Q: A loop phenylalanine, with nonpolar neighbours and charged helices nearby, marks this site on the mRNA interferase of Curtobacterium sp. Leaf261.

The target is: MVIRRGDVHWARLTQTDGLVKRRPVLVVQADRFNRSRIGSVLVVPLTSNTAAGEYPGNVFVPSSVSGLARDSVVTTPEVRSLQRHEVDERIAELPLSLVRDVDRGLRLVLGL

The starting antibody Fv is: VH: EVQLLESGGGLVQPGGSLRLSCAASGFPFEFYRMNWVRQAPGKGLEWVSSIDYDGRETYYADSVKGRFTISRDNSKNTLYLQMNSLRAEDTAVYYCAGQYSNGRLGVWGQGTTVTVSS VL: DIQMTQSPSSLSASVGDRVTITCRSSQRIEGEVNWYQQKPGKAPKLLIFVTTVLASGVPSRFRGSGSETDFTLTISGLQPEDSATYYCQQGYSDVLTFGGGTKVEIK

In silico complex, binder last:
């Protein structure tokens, strides 16, 4: 499976209650690392709580471009490290305009 | 309460200069991309310029490139527009506006009026 | 720059009517069209974003639609308070652009 920055994938995420749920995530790891032998992938989850789209750094993603059933929000503060085997099938490739919005949000939330 | 308050408008001769300010309060100004949008009398909205939250990236409409400079001071929660080499067609109400994702302008000031006339 | 061509420039309609405003972009913009309402003497107010999503507090009689380069704002059941000028705006580029505006008057 090819993992590319800017792609939306299903992934197996451990929730705060310890349960593992299948959730959509955006790959934010640079492709140089994605093509390497590194075993981990940096991702940001998408939430269907669209009110989160007004929080600083978050990015509203219409269902028409995410391939998901509902509108969603990339929650840039929730950067997660997953093992490659926890990243499942690709759903969609985000438009470059939205990837730029995510880049700005990551810069903000990470203090870069 | 969220407020954006523009100031510094006035009457100026062609070729003159003016500096606009936009003071933000009740709004976490330092986290948002900021914009200037103008509206000439009886005309539509025209985007003028934007600046990223940390000032690193700036963008300008072709009509103002080389003449206008956008800047911000996050320690004072203030956005600026330095306008040089003013022309009659720069006559407008100037709004500052806060930008969310998707390029949407969700927070607006009340505007300040610039008149360029001999 | 991405040009946004808005039509009509003005319209006159009665309370209860359905009105439609169109906006065409000079290139594909991935549905990143935002709509604003402006009443005389006031700043614009965000009405709809990303083609279809109502901003907070906006009545459901407002609807957005469209794809690729063709976008519409529809008001179903026009009310007196909807008398305003409406603008489309593309948010796709870092250089934002607005349509020319549509003035909606109540007969």
């Amino acid at each position: 499976m090819v993992i590319r920055r800017g792609d939306v994938h299903w992934a197996r995420l451990t929730q705060t209650d310890g349960l593992v749920k299948r959730r959509p995530v955006l790959v934010v790891q640079a492709d140089r690392f994605n093509r390497s032998r590194i075993g981990s992938v940096l991702v940001v989850p998408l939430t269907s709580n669209t009110a989160a789209g007004e929080y600083p750094g978050n990015v509203f993603v219409p269902s028409s471009v995410s391939g998901l059933a509902r509108d969603s929000v990339v929650t840039t503060p929730e950067v997660r490290s997953l093992q490659r085997h926890e990243v499942d099938e690709r759903i969609a490739e985000l438009p470059l305009s939205l990837v730029r919005d995510v880049d700005r949000g990551l810069r903000l939330v990470l203090g870069l | 309460e969220v407020q954006l308050l523009e100031s510094g408008g006035g009457l100026v001769q062609p070729g003159g200069s003016l500096r606009l300010s936009c003071a933000a309060s009740g709004f976490p100004f330092e986290f948002y991309r900021m914009n200037w949008v103008r509206q000439a009398p009886g005309k539509g909205l025209e985007w003028v310029s934007s600046i990223d939250y940390d000032g690193r990236e700036t963008y300008y409409a072709d009509s103002v490139k080389g003449r206008f400079t956008i800047s911000r001071d996050n320690s004072k929660n203030t956005l600026y527009l330095q306008m040089n080499s003013l022309r009659a067609e720069d006559t407008a109400v100037y709004y500052c506006a806060g930008q969310y994702s998707n390029g949407r302008l969700g927070v607006w000031g009340q505007g300040t009026t610039v008149t360029v006339s001999s | 720059d991405i040009q946004m061509t808005q039509s009509p420039s003005s319209l006159s309609a009665s309370v209860g009517d359905r009105v439609t405003i169109t906006c065409r972009s000079s290139q594909r913009i991935e549905g990143e069209v935002n709509w604003y309402q402006q009443k005389p003497g006031k700043a614009p107010k965000l009405l709809i974003f990303v083609t279809t999503v109502l901003a907070s507090g906006v009545p459901s009689r407002f609807r957005g639609s469209g794809s690729e380069t063709d976008f519409t704002l529809t008001i179903s059941g026009l009310q007196p308070e909807d008398s305003a000028t409406y603008y489309c705006q593309q948010g796709y580029s870092d250089v934002l652009t607005f349509g020319g505006g549509t003035k909606v008057e109540i007969k």

How should I read the trials?

A: Every structure, and every gain, loss or tie, is a computational estimate rather than a measurement. Each trial is compared with the parent, the best design so far. Binder residues are marked heavy or light, and unmarked residues are the target's. Numbering is sequential along each chain.

Q: Is light V53L, in CDR-L2, a gain-of-affinity mutation?

A: No, it reduces predicted affinity. Both side chains rest against F60. Elsewhere, heavy S101 moves its hydrogen bond from the F60 backbone to that of N58, and light E32 gains contact with L98. Neither change clearly explains the loss.

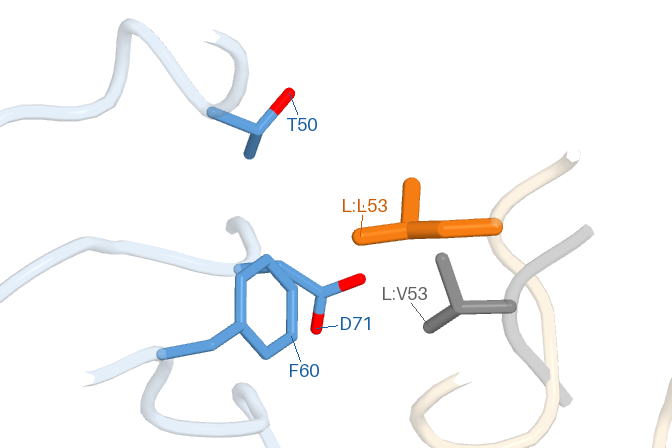
Light V53L beside T50, F60 and D71, with the old side chain gray, the new one orange and target residues blue. Dashes in these pictures mark polar contacts in a single prediction; some don't hold up in repeat predictions, and the text doesn't count them.

Q: Where does heavy S101N in CDR-H3, together with light E32K in CDR-L1, stand against the parent?

A: Level, as modelled. Light K32 replaces a like-charge pairing with a salt bridge to D101. Heavy N101 bonds to the N58 backbone where serine bonds to that of F60, and heavy R56 loses its bond to the L112 backbone. The pair is not kept.

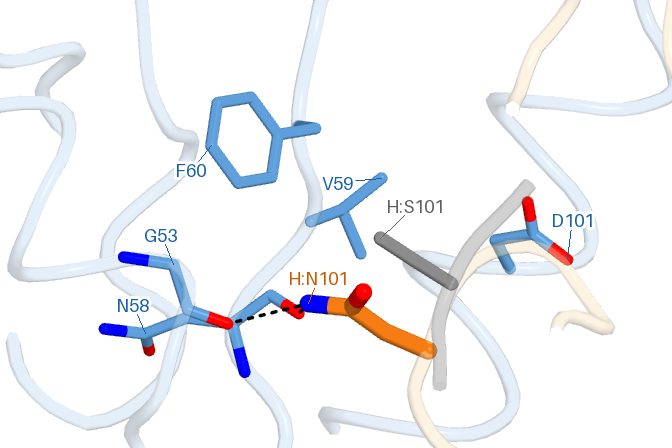
Heavy S101N with G53, N58, V59, F60 and D101.

Q: If built, would heavy S101N alone beat the parent?

A: Probably not; it is predicted to fall short. Asparagine trades the F60 backbone bond for bonds to the G53 and N58 backbones, while heavy R104 loses its own bond to G53. This suggests that light E32K offsets a cost in the previous pair.

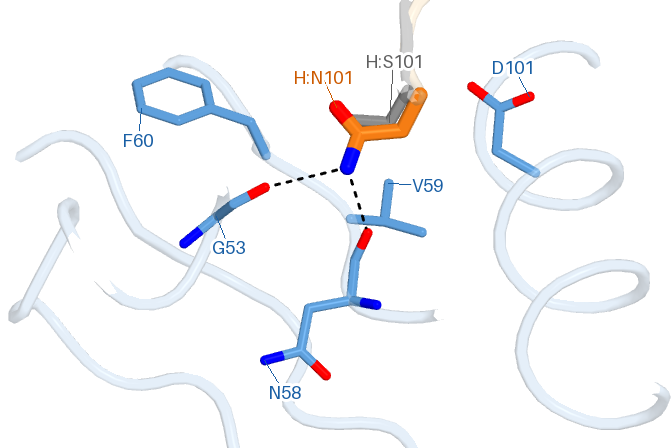
Heavy S101N among G53, N58, V59, F60 and D101.

Q: Rate light G31V, in CDR-L1, as positive, negative or null for affinity.

A: Positive, by prediction. Glycine makes no lasting contact, whereas valine reaches V65, plausibly burying nonpolar surface. Hydrogen bonds also form from light E30 to the S97 backbone and from heavy N102 to D101, while heavy S101 switches from F60 to N58. This becomes the parent.

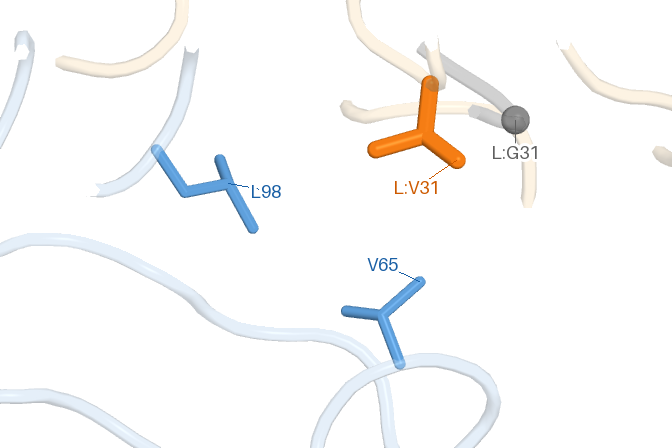
Light G31V with V65 and L98.

Q: Is binding diminished by heavy Y100F, in CDR-H3, plus light V53E?

A: Yes, predicted binding falls. Without its hydroxyl, heavy F100 only grazes E54, which tyrosine lies against, and heavy Y32 loses its bond to the E54 backbone. Light E53 still meets F60 but brings negative charge near D71. Either mutation could be responsible.

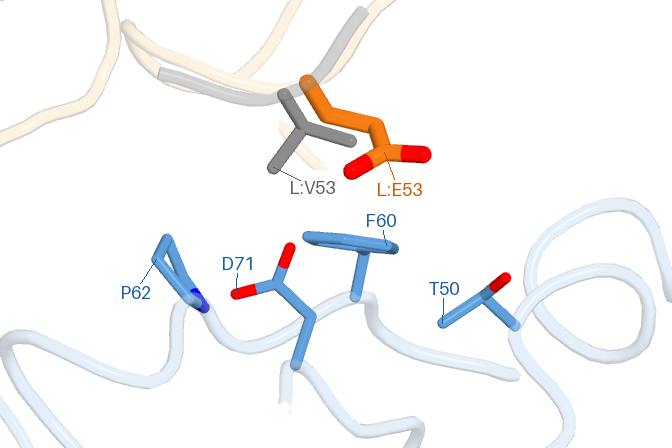
Light V53E with T50, F60, P62 and D71.

Q: Does heavy Y53H, in CDR-H2, gain affinity?

A: No, computed affinity is about unchanged. Both rings sit against L108, so the smaller one apparently suffices. The parent keeps tyrosine.

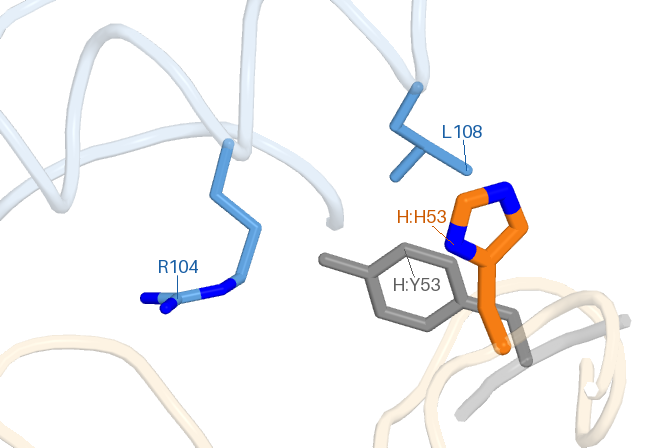
Heavy Y53H with target R104 and L108.

Q: Where does light V50I, in CDR-L2, stand?

A: Level with the parent in the predictions. The longer side chain keeps P62 and reaches L98, but heavy Y32 loses its E54 backbone bond. Valine stays.

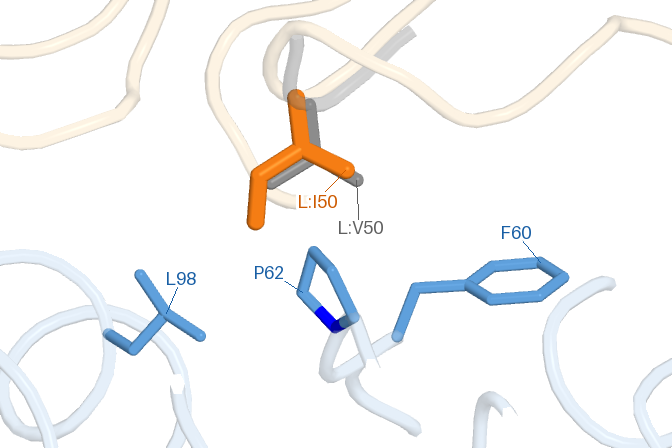
Light V50I with F60, P62 and L98.

Q: Would light E32K, as the only change to this parent, beat it?

A: Most likely yes, as modelled. Glutamate touches S97 but sits near the similarly negative D101. Lysine forms a salt bridge with D101, hydrogen-bonds to the side chain and backbone of S97, and lies along L98. Turning repulsion into attraction probably explains the gain, and light K32 is carried forward.

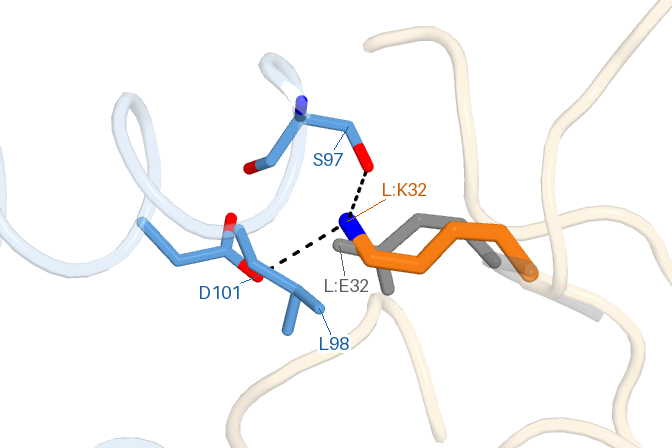
Light E32K with S97, L98 and D101.

Q: How do you rate light E30L, in the same loop?

A: Strongly negative for predicted affinity. Glutamate hydrogen-bonds to the L96 and S97 backbones and the S97 side chain, at the start of a helix, where exposed amides generally suit a carboxylate. Leucine cannot make those bonds and hardly reaches P95 or S97. Neighbouring light K32 also loses some of its hold on S97 and L98.

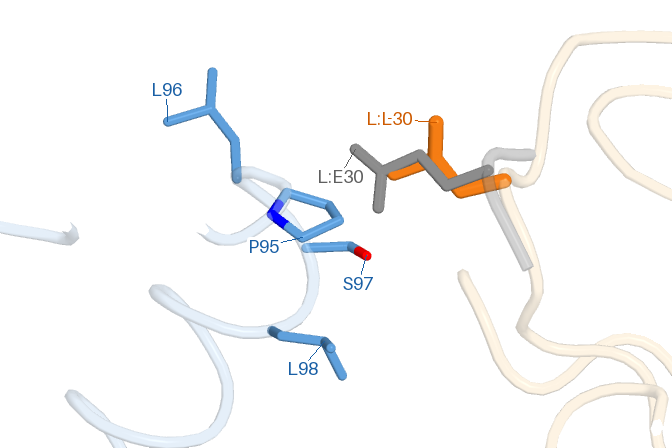
Light E30L with P95, L96, S97 and L98.

Q: Does heavy Y32K, in CDR-H1, diminish binding?

A: No, modelled binding is about the same. Tyrosine bonds to the E54 backbone and leans on P56, while lysine merely brushes both, so those contacts seem dispensable. The parent is unchanged.

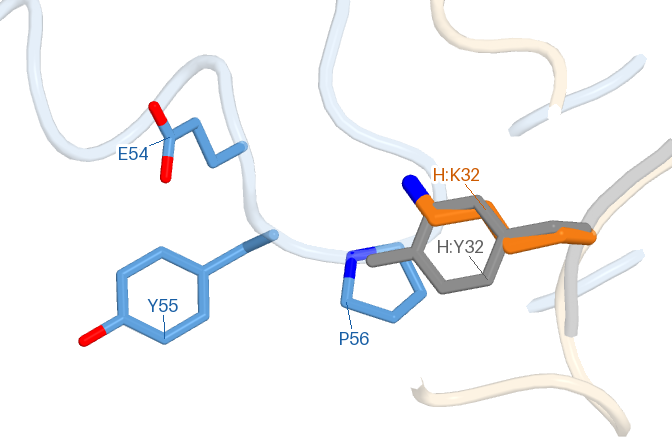
Heavy Y32K with E54, Y55 and P56.

Q: Is light K32H a gain-of-affinity mutation?

A: No, predicted affinity drops sharply. Histidine still touches S97 and L98 and hydrogen-bonds to S97 and D101, but the salt bridge and S97 backbone bond disappear, as does the bond from heavy S101 to F60. Since histidine is mostly neutral, and glutamate also trails lysine, positive charge seems to matter here.

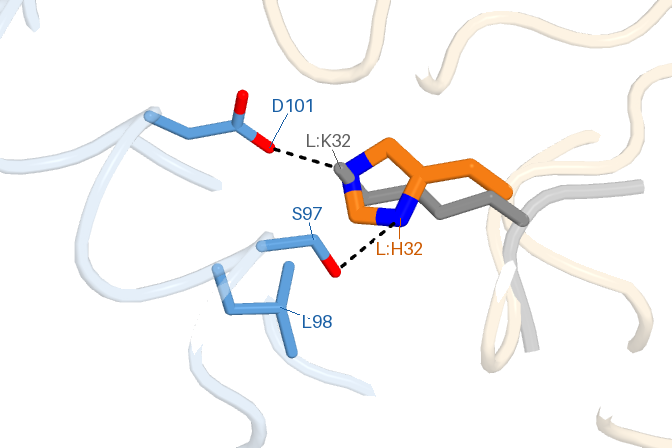
Light K32H with S97, L98 and D101.

Q: Where does heavy S101N stand against a parent carrying light V31 and light K32?

A: Ahead, by prediction, and it is kept. Asparagine again exchanges the F60 backbone bond for bonds to G53 and N58. This time heavy N102 settles against F60 and heavy R104 forms a salt bridge with E54, although heavy Y32 and heavy Y100 loosen from E54, and heavy N102 loses a backbone bond to D101. Given the earlier loss and tie, the mutation's value appears to depend on the light chain around it.

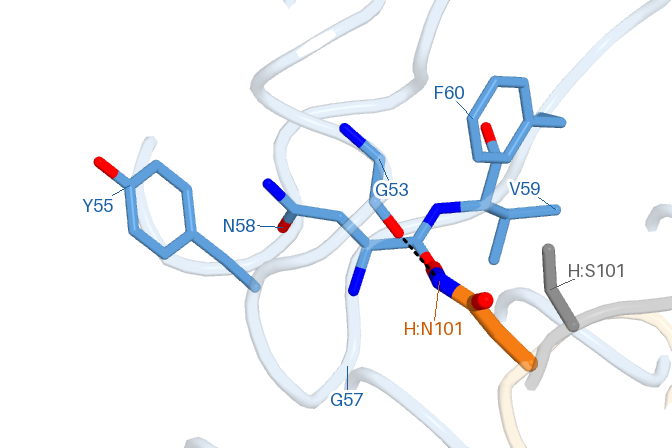
Heavy S101N with G53, Y55, G57, N58, V59 and F60.

Q: Would a heavy Y32L variant beat this parent?

A: Probably not; they are expected to be even. Tyrosine now only skims E54 and P56, so little is lost when leucine makes no stable contact. Tyrosine stays.

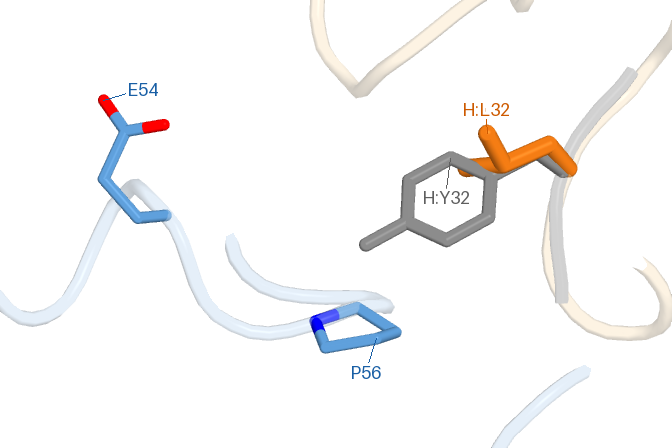
Heavy Y32L with E54 and P56.

Q: Rate heavy F31L, also in CDR-H1.

A: Most likely null for predicted affinity. Leucine retains P56 but gives up L108, suggesting that the ring's extra reach adds little. It is not adopted.

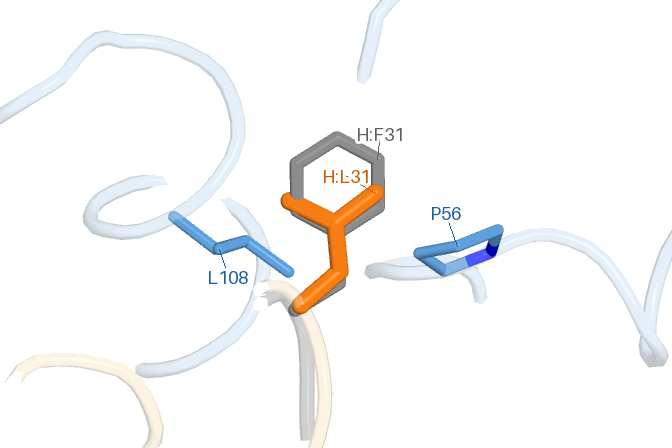
Heavy F31L with P56 and L108.

Q: Is binding diminished by heavy Y100I with heavy R104K, both in CDR-H3?

A: No, computed binding holds about level. Heavy I100 meets P56 where tyrosine has no lasting contact, and heavy N101 adds a bond to the G57 backbone, but heavy K104 lacks arginine's salt bridge to E54. These effects may cancel, and neither mutation is kept.

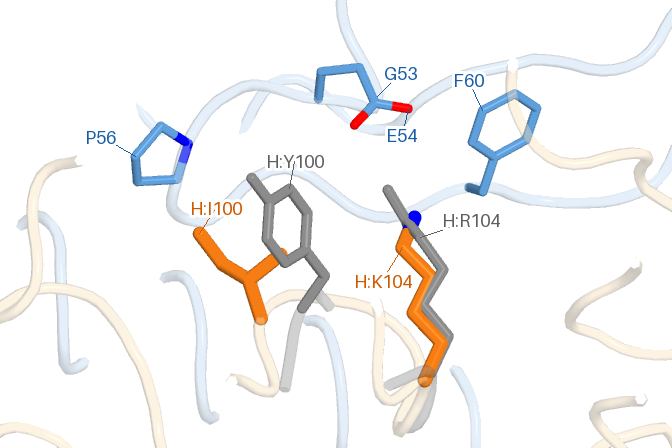
Heavy R104K and heavy Y100I with G53, E54, P56 and F60.

Q: Does heavy Y32H combined with light V53L gain affinity?

A: Yes, predicted affinity improves, and both are kept. Heavy H32 gives up tyrosine's faint contacts. Light L53 spans F60, P62 and D71, where valine meets only F60, and heavy N101 gains the G57 backbone bond. The wider packing may help, but light V53L alone sets back the starting design, and neither mutation is isolated on this parent, so the credit belongs to the pair.

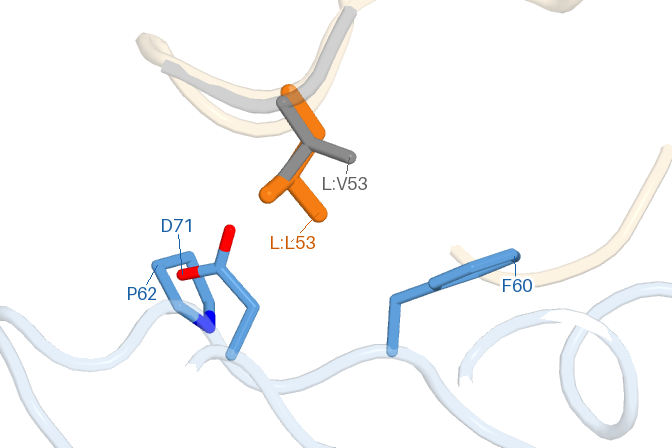
Light V53L with F60, P62 and D71.

Q: Which design is best overall?

A: The one carrying heavy Y32H, heavy S101N, light G31V, light E32K and light V53L. It is predicted to bind far better than the start, with a confidently modelled interface.

Its sequence is: VH: EVQLLESGGGLVQPGGSLRLSCAASGFPFEFHRMNWVRQAPGKGLEWVSSIDYDGRETYYADSVKGRFTISRDNSKNTLYLQMNSLRAEDTAVYYCAGQYNNGRLGVWGQGTTVTVSS VL: DIQMTQSPSSLSASVGDRVTITCRSSQRIEVKVNWYQQKPGKAPKLLIFVTTLLASGVPSRFRGSGSETDFTLTISGLQPEDSATYYCQQGYSDVLTFGGGTKVEIK

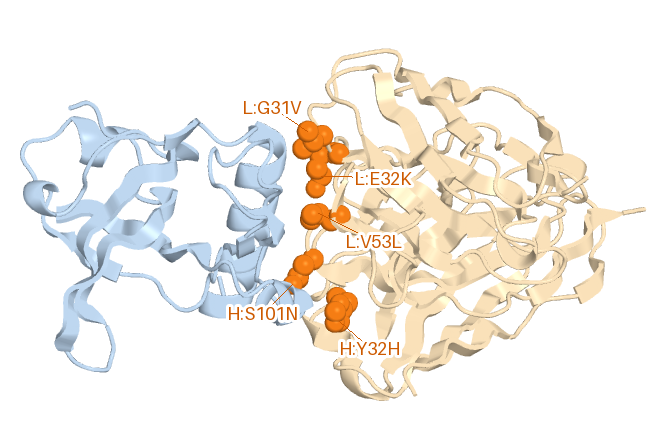
The whole final complex, with the target pale blue, the binder pale orange and side chains that differ from the start as orange spheres.

Q: What does this target want from a binder?

A: The predictions most clearly favor a CDR-L1 that combines a carboxylate at light 30 for the L96 and S97 backbones, a small hydrophobe at light 31 for V65, and a positive charge at light 32 for D101. With those in place, they favor asparagine at heavy 101, bonding to the backbones of G53, Y55, G57 and N58.

Nonpolar light F49, light V50 and light L53 cover the F60 and P62 patch, though that leucine comes out ahead only alongside heavy H32 in the later parent. Light Y92 against S97 and the salt bridge from light D94 to target R104 persist, but are untested. Heavy positions 31, 32 and 53 tolerate the replacements tried.

The predictions argue most strongly against leucine at light 30 and histidine at light 32. An acid near D71 is also suspect, though it is tried only in a pair.